User: What is the target, and where is its site?

Model: It is a polymerase beta nucleotidyltransferase domain-containing protein from unclassified Ignavibacteria, possibly just one domain. The site spans the N-terminal helix, a strand and the helices flanking that strand. All structures and binding effects here are computed, so they are plausible estimates rather than measurements.

User: The target sequence is: MNEIGKLKLKITKVLESREDLVFAYLFGSRVKDCIRFGSDLDLALYFKTDPDILEIGGLVTQLELTVDIKIDIIKLNELPIQNPVLAYNILSEGILLFCKDITLANNYKKETLVGYFDFQPMHEKFNKRFLERLTTNNFAR

The starting binder, a nanobody numbered sequentially along its chain, is: QVQLQESGGGLVQPGGSLRLSCAASGTSFIILDMGWYRQAPGKERELVASIRGGFFIKYAESVEGRFTISRDNVKNTLYLQMNSLKPEDTAMYYCRDEFTESWGQGTQVTVSS

Backbone model:
Amino acid sequence: MNEIGKLKLKITKVLESREDLVFAYLFGSRVKDCIRFGSDLDLALYFKTDPDILEIGGLVTQLELTVDIKIDIIKLNELPIQNPVLAYNILSEGILLFCKDITLANNYKKETLVGYFDFQPMHEKFNKRFLERLTTNNFAR
Amino acid sequence: QVQLQESGGGLVQPGGSLRLSCAASGTSFIILDMGWYRQAPGKERELVASIRGGFFIKYAESVEGRFTISRDNVKNTLYLQMNSLKPEDTAMYYCRDEFTESWGQGTQVTVSS
């Protein structure tokens, strides 16, 4: 396993060991660019229960001590409503680090697609037809 | 320690079909983010199809409708079903684990009349 994969495994071990996390994505800048250029390594986390600021800050500190890279954390839970484009980009282009509950992750994917297409200035008929295809054929079929 | 082994390439006539396989070993927990890439002589390696998070599938425009990516979680194997093959599909095909950024050794696909 190369250095980039080892770094991702270190991050995954820390995050997966936490009982309050259900699944997590790595997104944004490539890991090698974070090492070479000092850009933040972006993590998107889905929490079992809503964390407070101190819990997130503590997690950032723990991760930064483990990997010696600046860490930025985004909460996924309400992201499909708050920033539907970002939620869609994380799921479609990001790297899933782990998933403890596939049913919840599938429901989150559905919410993200609904939020993404509702955000786009599209005709109501098109949105309904698209959603009907998703519910009829399941995601990733 | 992730090792990727492609198979199923070969020589086929235009319009024919092939099914590529990529067996993954050396890891048991990170196989949800994978893709197929190809490289023709003198060209850059390009994405053909990918699965992200086990659910988001993307295809290159040049292969959409003709190629189908899928995976078998029990066998830890990624597949690429290639139908209606054209001479321009001739390339070395590589499997990639996006998590570790590891590449397989490749399998040659040659489409010639």

Round one makes the binder swaps p.Leu32Phe + p.Phe55Met + p.Phe99Leu + p.Thr100Lys. On the target, the old residues touch, respectively, Leu96; Ile102 and Lys109; Lys8, Leu9, Ile95 and Leu97; and Met1 and Asn2. What happens?

Model: The set is predicted to be deleterious, so the start remains the running best. No reliable pose emerges. Losing two aromatic contacts may hurt, but no single swap can be blamed.

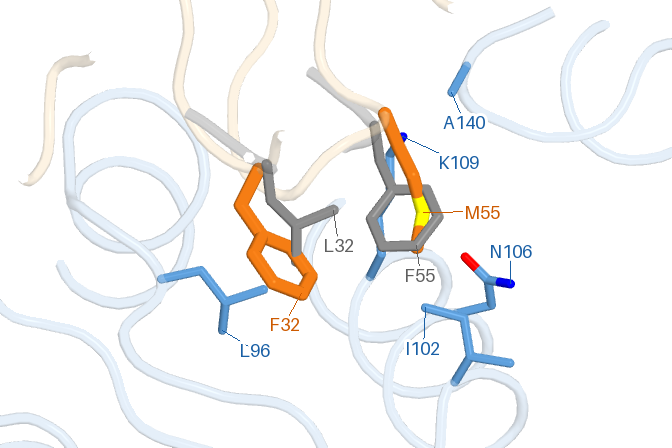
Swaps p.Phe55Met + p.Leu32Phe are overlaid on the earlier pose near target Leu96, Ile102 and Lys109, with old side chains gray, new ones orange and target residues blue. The close-ups each come from a single predicted structure, whose polar contacts are dashed; some don't hold up in repeat predictions, and the text doesn't count them.

User: Next is p.Phe56Tyr in CDR2, where the ring rests against target Tyr88, Leu91, Ser92, Lys109 and Leu113.

Model: It is inferior by the score and is dropped. The pose becomes uncertain, perhaps because this largely nonpolar pocket accommodates a hydroxyl poorly.

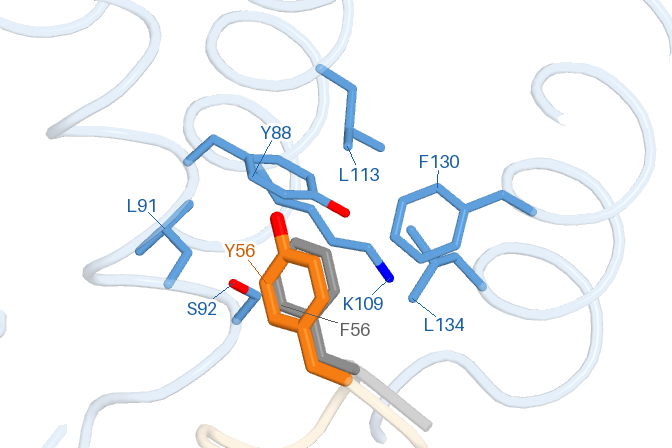
Swap p.Phe56Tyr is shown with target Tyr88, Leu91 and Leu113.

User: What about p.Asp33Asn in CDR1? The aspartate touches target Ile95 and Leu96 and hydrogen-bonds to the Leu96 backbone.

Model: This is predicted to be beneficial and becomes the running best. Asparagine keeps the hydrogen bond and the Ile95 contact. A neutral amide probably costs less to bury against a hydrophobic strand than a carboxylate does.

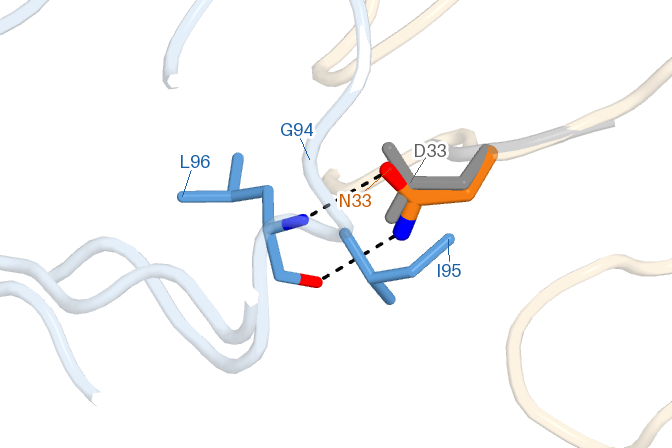
Swap p.Asp33Asn appears beside target Gly94, Ile95 and Leu96.

User: And p.Glu101Gln in CDR3? The glutamate lies against target Ile4 and forms a salt bridge with Lys8.

Model: By the score it is inferior, so glutamate stays. The pose shifts, and glutamine hydrogen-bonds to target Asn2. Binder Gly53 gains a backbone hydrogen bond to target Tyr25, and binder Phe55 reaches target Ala105, but these apparently do not offset the lost charge pair.

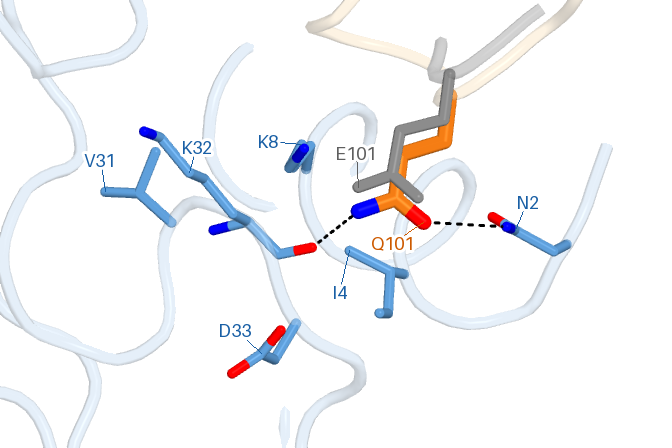
Swap p.Glu101Gln is drawn with target Asn2, Ile4 and Lys8.

User: How does p.Gly53Asn fare? This CDR2 glycine only grazes target Leu96.

Model: It is predicted to be strongly deleterious and is discarded. No dependable pose remains. The loop may lack room for a side chain, or need glycine's backbone flexibility.

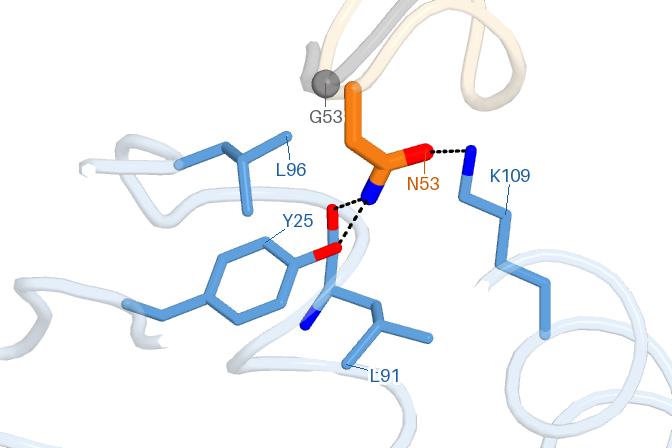
Swap p.Gly53Asn is shown among target Tyr25, Leu91, Leu96 and Lys109.

User: Now p.Ile31Leu + p.Lys58Asn. Ile31 has no lasting contact, while Lys58 forms a salt bridge with target Glu93.

Model: The pair is predicted to be neutral, leaving the running best unchanged. Leu31 stays uninvolved, and Asn58 just brushes target Ser92. The pose shifts, with binder Gly53 replacing Phe55 as the backbone partner of target Lys109. That salt bridge seems dispensable.

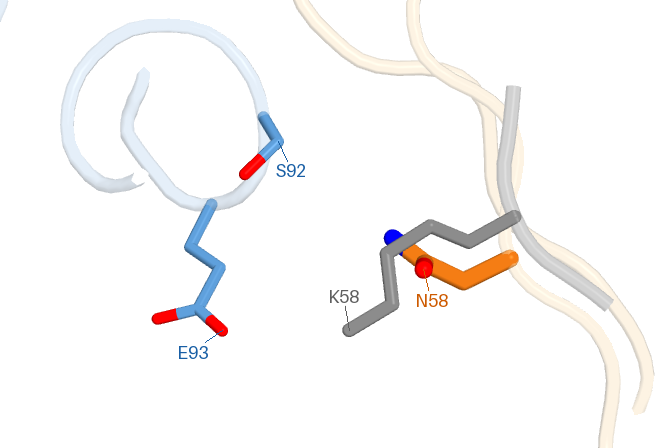
Swap p.Lys58Asn appears near target Ser92 and Glu93.

User: What about p.Gly53Glu, at the glycine skimming target Leu96?

Model: It is far inferior by the score, and glycine stays. Again the pose is unresolved. A similar result for an amide and an acid suggests a problem of space or loop shape more than charge.

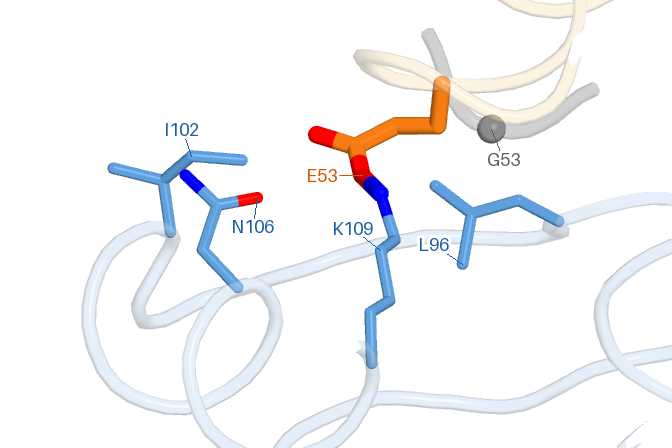
Swap p.Gly53Glu is drawn with target Leu96, Ile102 and Lys109.

User: Consider p.Leu32Phe + p.Arg52Lys + p.Ile57Asp + p.Glu101Gly. In the running best, Leu32 and Ile57 lack stable contacts, Arg52 touches target Ser92, and Glu101 meets target Ile4 and Lys8.

Model: Together they are predicted to be neutral and are not kept. The binder docks differently, with Phe32 against target Tyr88, Leu91, Leu113 and Phe130. Lys52 grazes target Ser92, Gly101 grazes target Leu96, and Asp57 makes no firm contact. The new aromatic packing may compensate for the lost salt bridge.

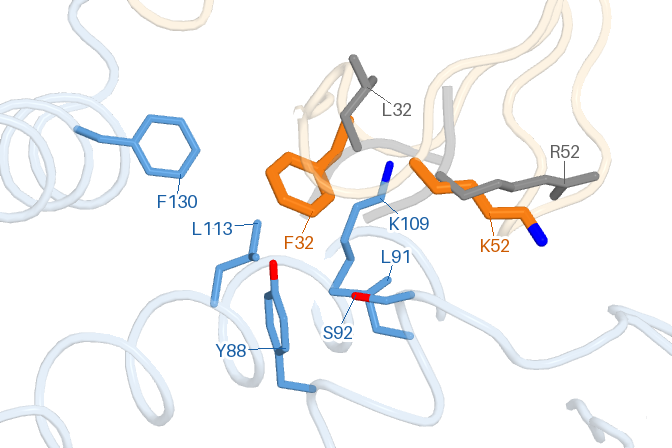
Swaps p.Arg52Lys + p.Leu32Phe are shown near target Tyr88, Ser92 and Phe130, with the old binder overlaid on the new pose.

User: Next comes p.Arg52Asp + p.Phe56Glu. Arg52 contacts target Ser92, and Phe56 occupies the target's Tyr88 pocket.

Model: A strongly deleterious effect is predicted, so neither is retained. No convincing pose forms. Burying a charge in the pocket and placing an acid near target Glu93 are both plausible causes.

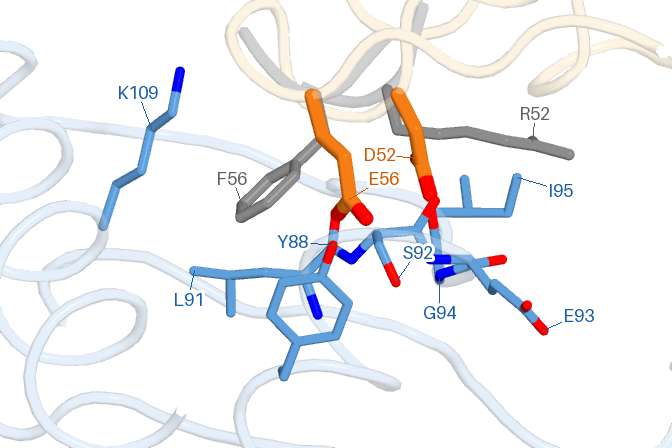
Swaps p.Phe56Glu + p.Arg52Asp are overlaid on the earlier pose near target Tyr88, Leu91 and Glu93.

User: And p.Glu101Tyr, replacing the partner of target Ile4 and Lys8?

Model: The score rates it far inferior, and it is dropped. The pose is unreliable, possibly because tyrosine both removes the charge pair and adds awkward bulk.

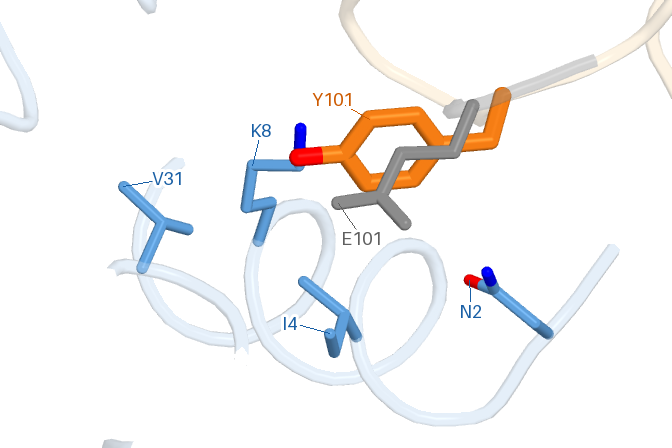
Swap p.Glu101Tyr appears beside target Asn2, Ile4 and Lys8.

User: How about p.Asn33Met? The asparagine touches target Ile95 and hydrogen-bonds to the Leu96 backbone.

Model: It is predicted to be highly deleterious, so asparagine stays. Docking becomes uncertain. Methionine suits nonpolar neighbors but presumably cannot replace that hydrogen bond.

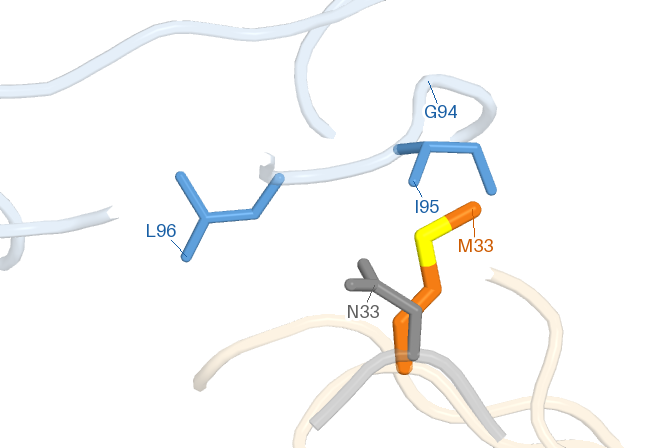
Swap p.Asn33Met is overlaid on the earlier pose beside target Ile95 and Leu96.

User: And p.Asn33Trp, against the same two target residues?

Model: This is far inferior by the score and is set aside, with no credible pose. Tryptophan can donate a hydrogen bond but is probably too large here.

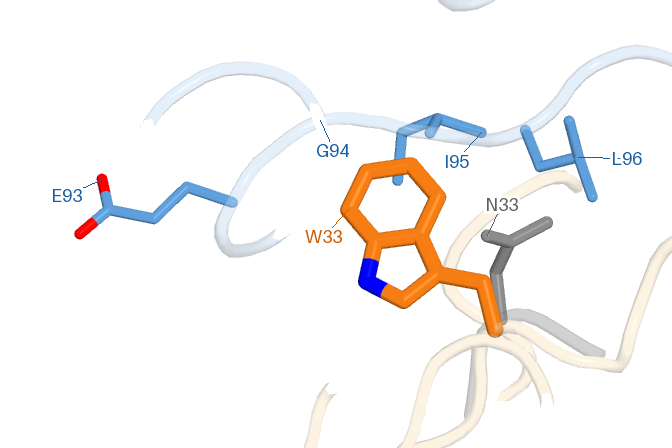
Swap p.Asn33Trp is overlaid on the earlier pose along target Glu93 to Leu96.

User: Now p.Arg52Leu + p.Glu101Phe, changing the residues that meet target Ser92 and target Ile4 and Lys8, respectively.

Model: The prediction is strongly deleterious, and the running best stands. No pose is well defined. The result resembles that of tyrosine at 101, so the ring may be enough to explain it, leaving leucine's effect unknown.

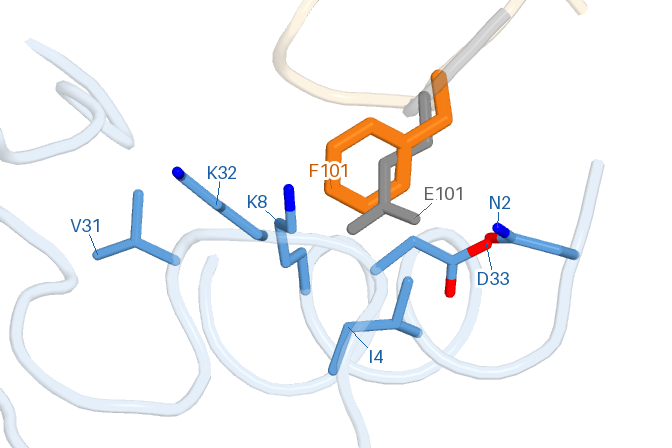
Swap p.Glu101Phe is drawn with target Asn2, Ile4 and Lys8.

User: What of p.Phe56Trp + p.Thr100Met? Phe56 sits in the target's Tyr88 pocket, while Thr100 touches target Met1 and makes a backbone hydrogen bond to Asn2.

Model: The pair is superior by the score and joins Asn33 in the running best. Trp56 contacts the same pocket residues, and Met100 keeps threonine's contacts while adding target Gly5. Either or both may help by covering more nonpolar surface.

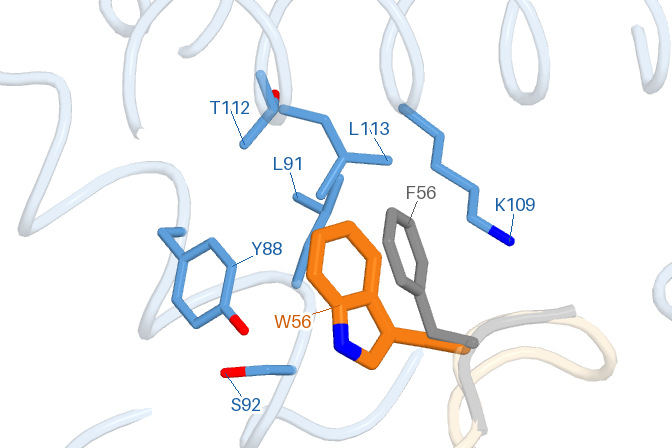
Swap p.Phe56Trp is shown with target Tyr88, Leu91 and Leu113, with the old binder overlaid on the new pose.

User: Then p.Ser28Thr + p.Phe29Tyr + p.Ile30Val + p.Ile31Gln in CDR1? Of the old residues, only Ile31 now brushes the target, at Leu96.

Model: These are predicted to be beneficial, and all enter the running best. Tyr29 reaches target Leu9, while the other three make no persistent contact. Elsewhere, binder Leu32 meets target Phe98, binder Phe55 meets target Leu96, and binder Arg52 hydrogen-bonds to the target's Gly94 backbone. The loop may seat the binder better, though no swap can be credited alone.

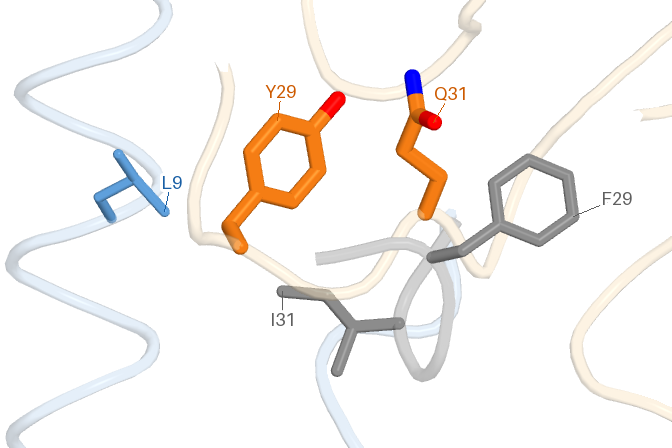
Swaps p.Phe29Tyr + p.Ile31Gln are shown with target Leu9, with the old binder overlaid on the new pose.

User: And p.Arg52His + p.Phe99Trp? Arg52 bonds to the target's Gly94 backbone. Phe99 lies against target Lys8, Leu9, Ile95 and Leu97, with a backbone hydrogen bond to Lys8.

Model: By the score this is far inferior, so it is not adopted. Both hydrogen bonds persist, and Trp99 trades target Leu9 for Thr12. So small a change in contacts does not explain the large drop.

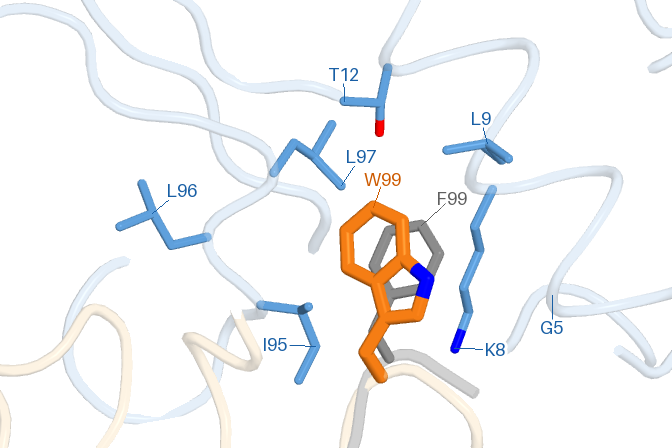
Swap p.Phe99Trp appears among target Lys8, Leu9, Thr12, Ile95 and Leu97.

User: Which design is best overall?

Model: The one carrying p.Ser28Thr + p.Phe29Tyr + p.Ile30Val + p.Ile31Gln + p.Asp33Asn + p.Phe56Trp + p.Thr100Met. It is far superior to the start by the score, with a confidently predicted interface.

Its sequence is: QVQLQESGGGLVQPGGSLRLSCAASGTTYVQLNMGWYRQAPGKERELVASIRGGFWIKYAESVEGRFTISRDNVKNTLYLQMNSLKPEDTAMYYCRDEFMESWGQGTQVTVSS

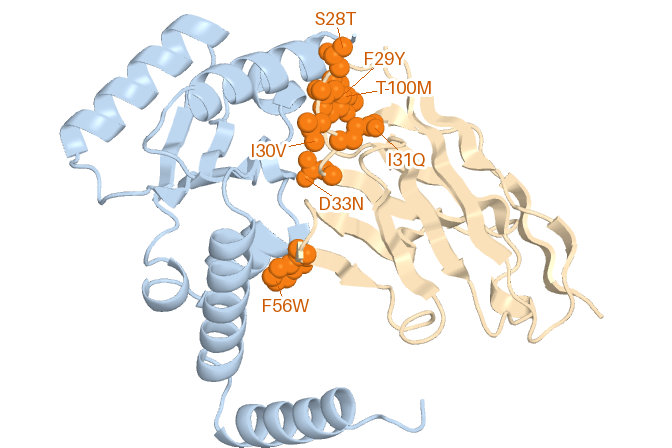
The final complex shows the target in pale blue, the binder in pale orange and side chains differing from the start as orange spheres.

User: What does this target want from a binder?

Model: The predictions favor nonpolar packing around a few well-placed polar bonds. Binder Trp56 fills the pocket at target Tyr88, Leu91 and Leu113, and binder Phe99 lies between target Leu9, Ile95 and Leu97. Binder Tyr29, Leu32, Phe55 and Met100 extend that packing, although their individual contributions are untested.

Binder position 33 favors a small, neutral hydrogen-bonding side chain facing the target's Leu96 backbone. In this pose, position 101 favors glutamate opposite target Lys8. Binder Arg52 bonds to the target's Gly94 backbone, while the salt bridge from binder Lys58 looks optional.

The predictions argue against replacing binder Gly53, putting long or bulky side chains at 33, placing rings at 101, and using tyrosine, or probably an acid, at 56.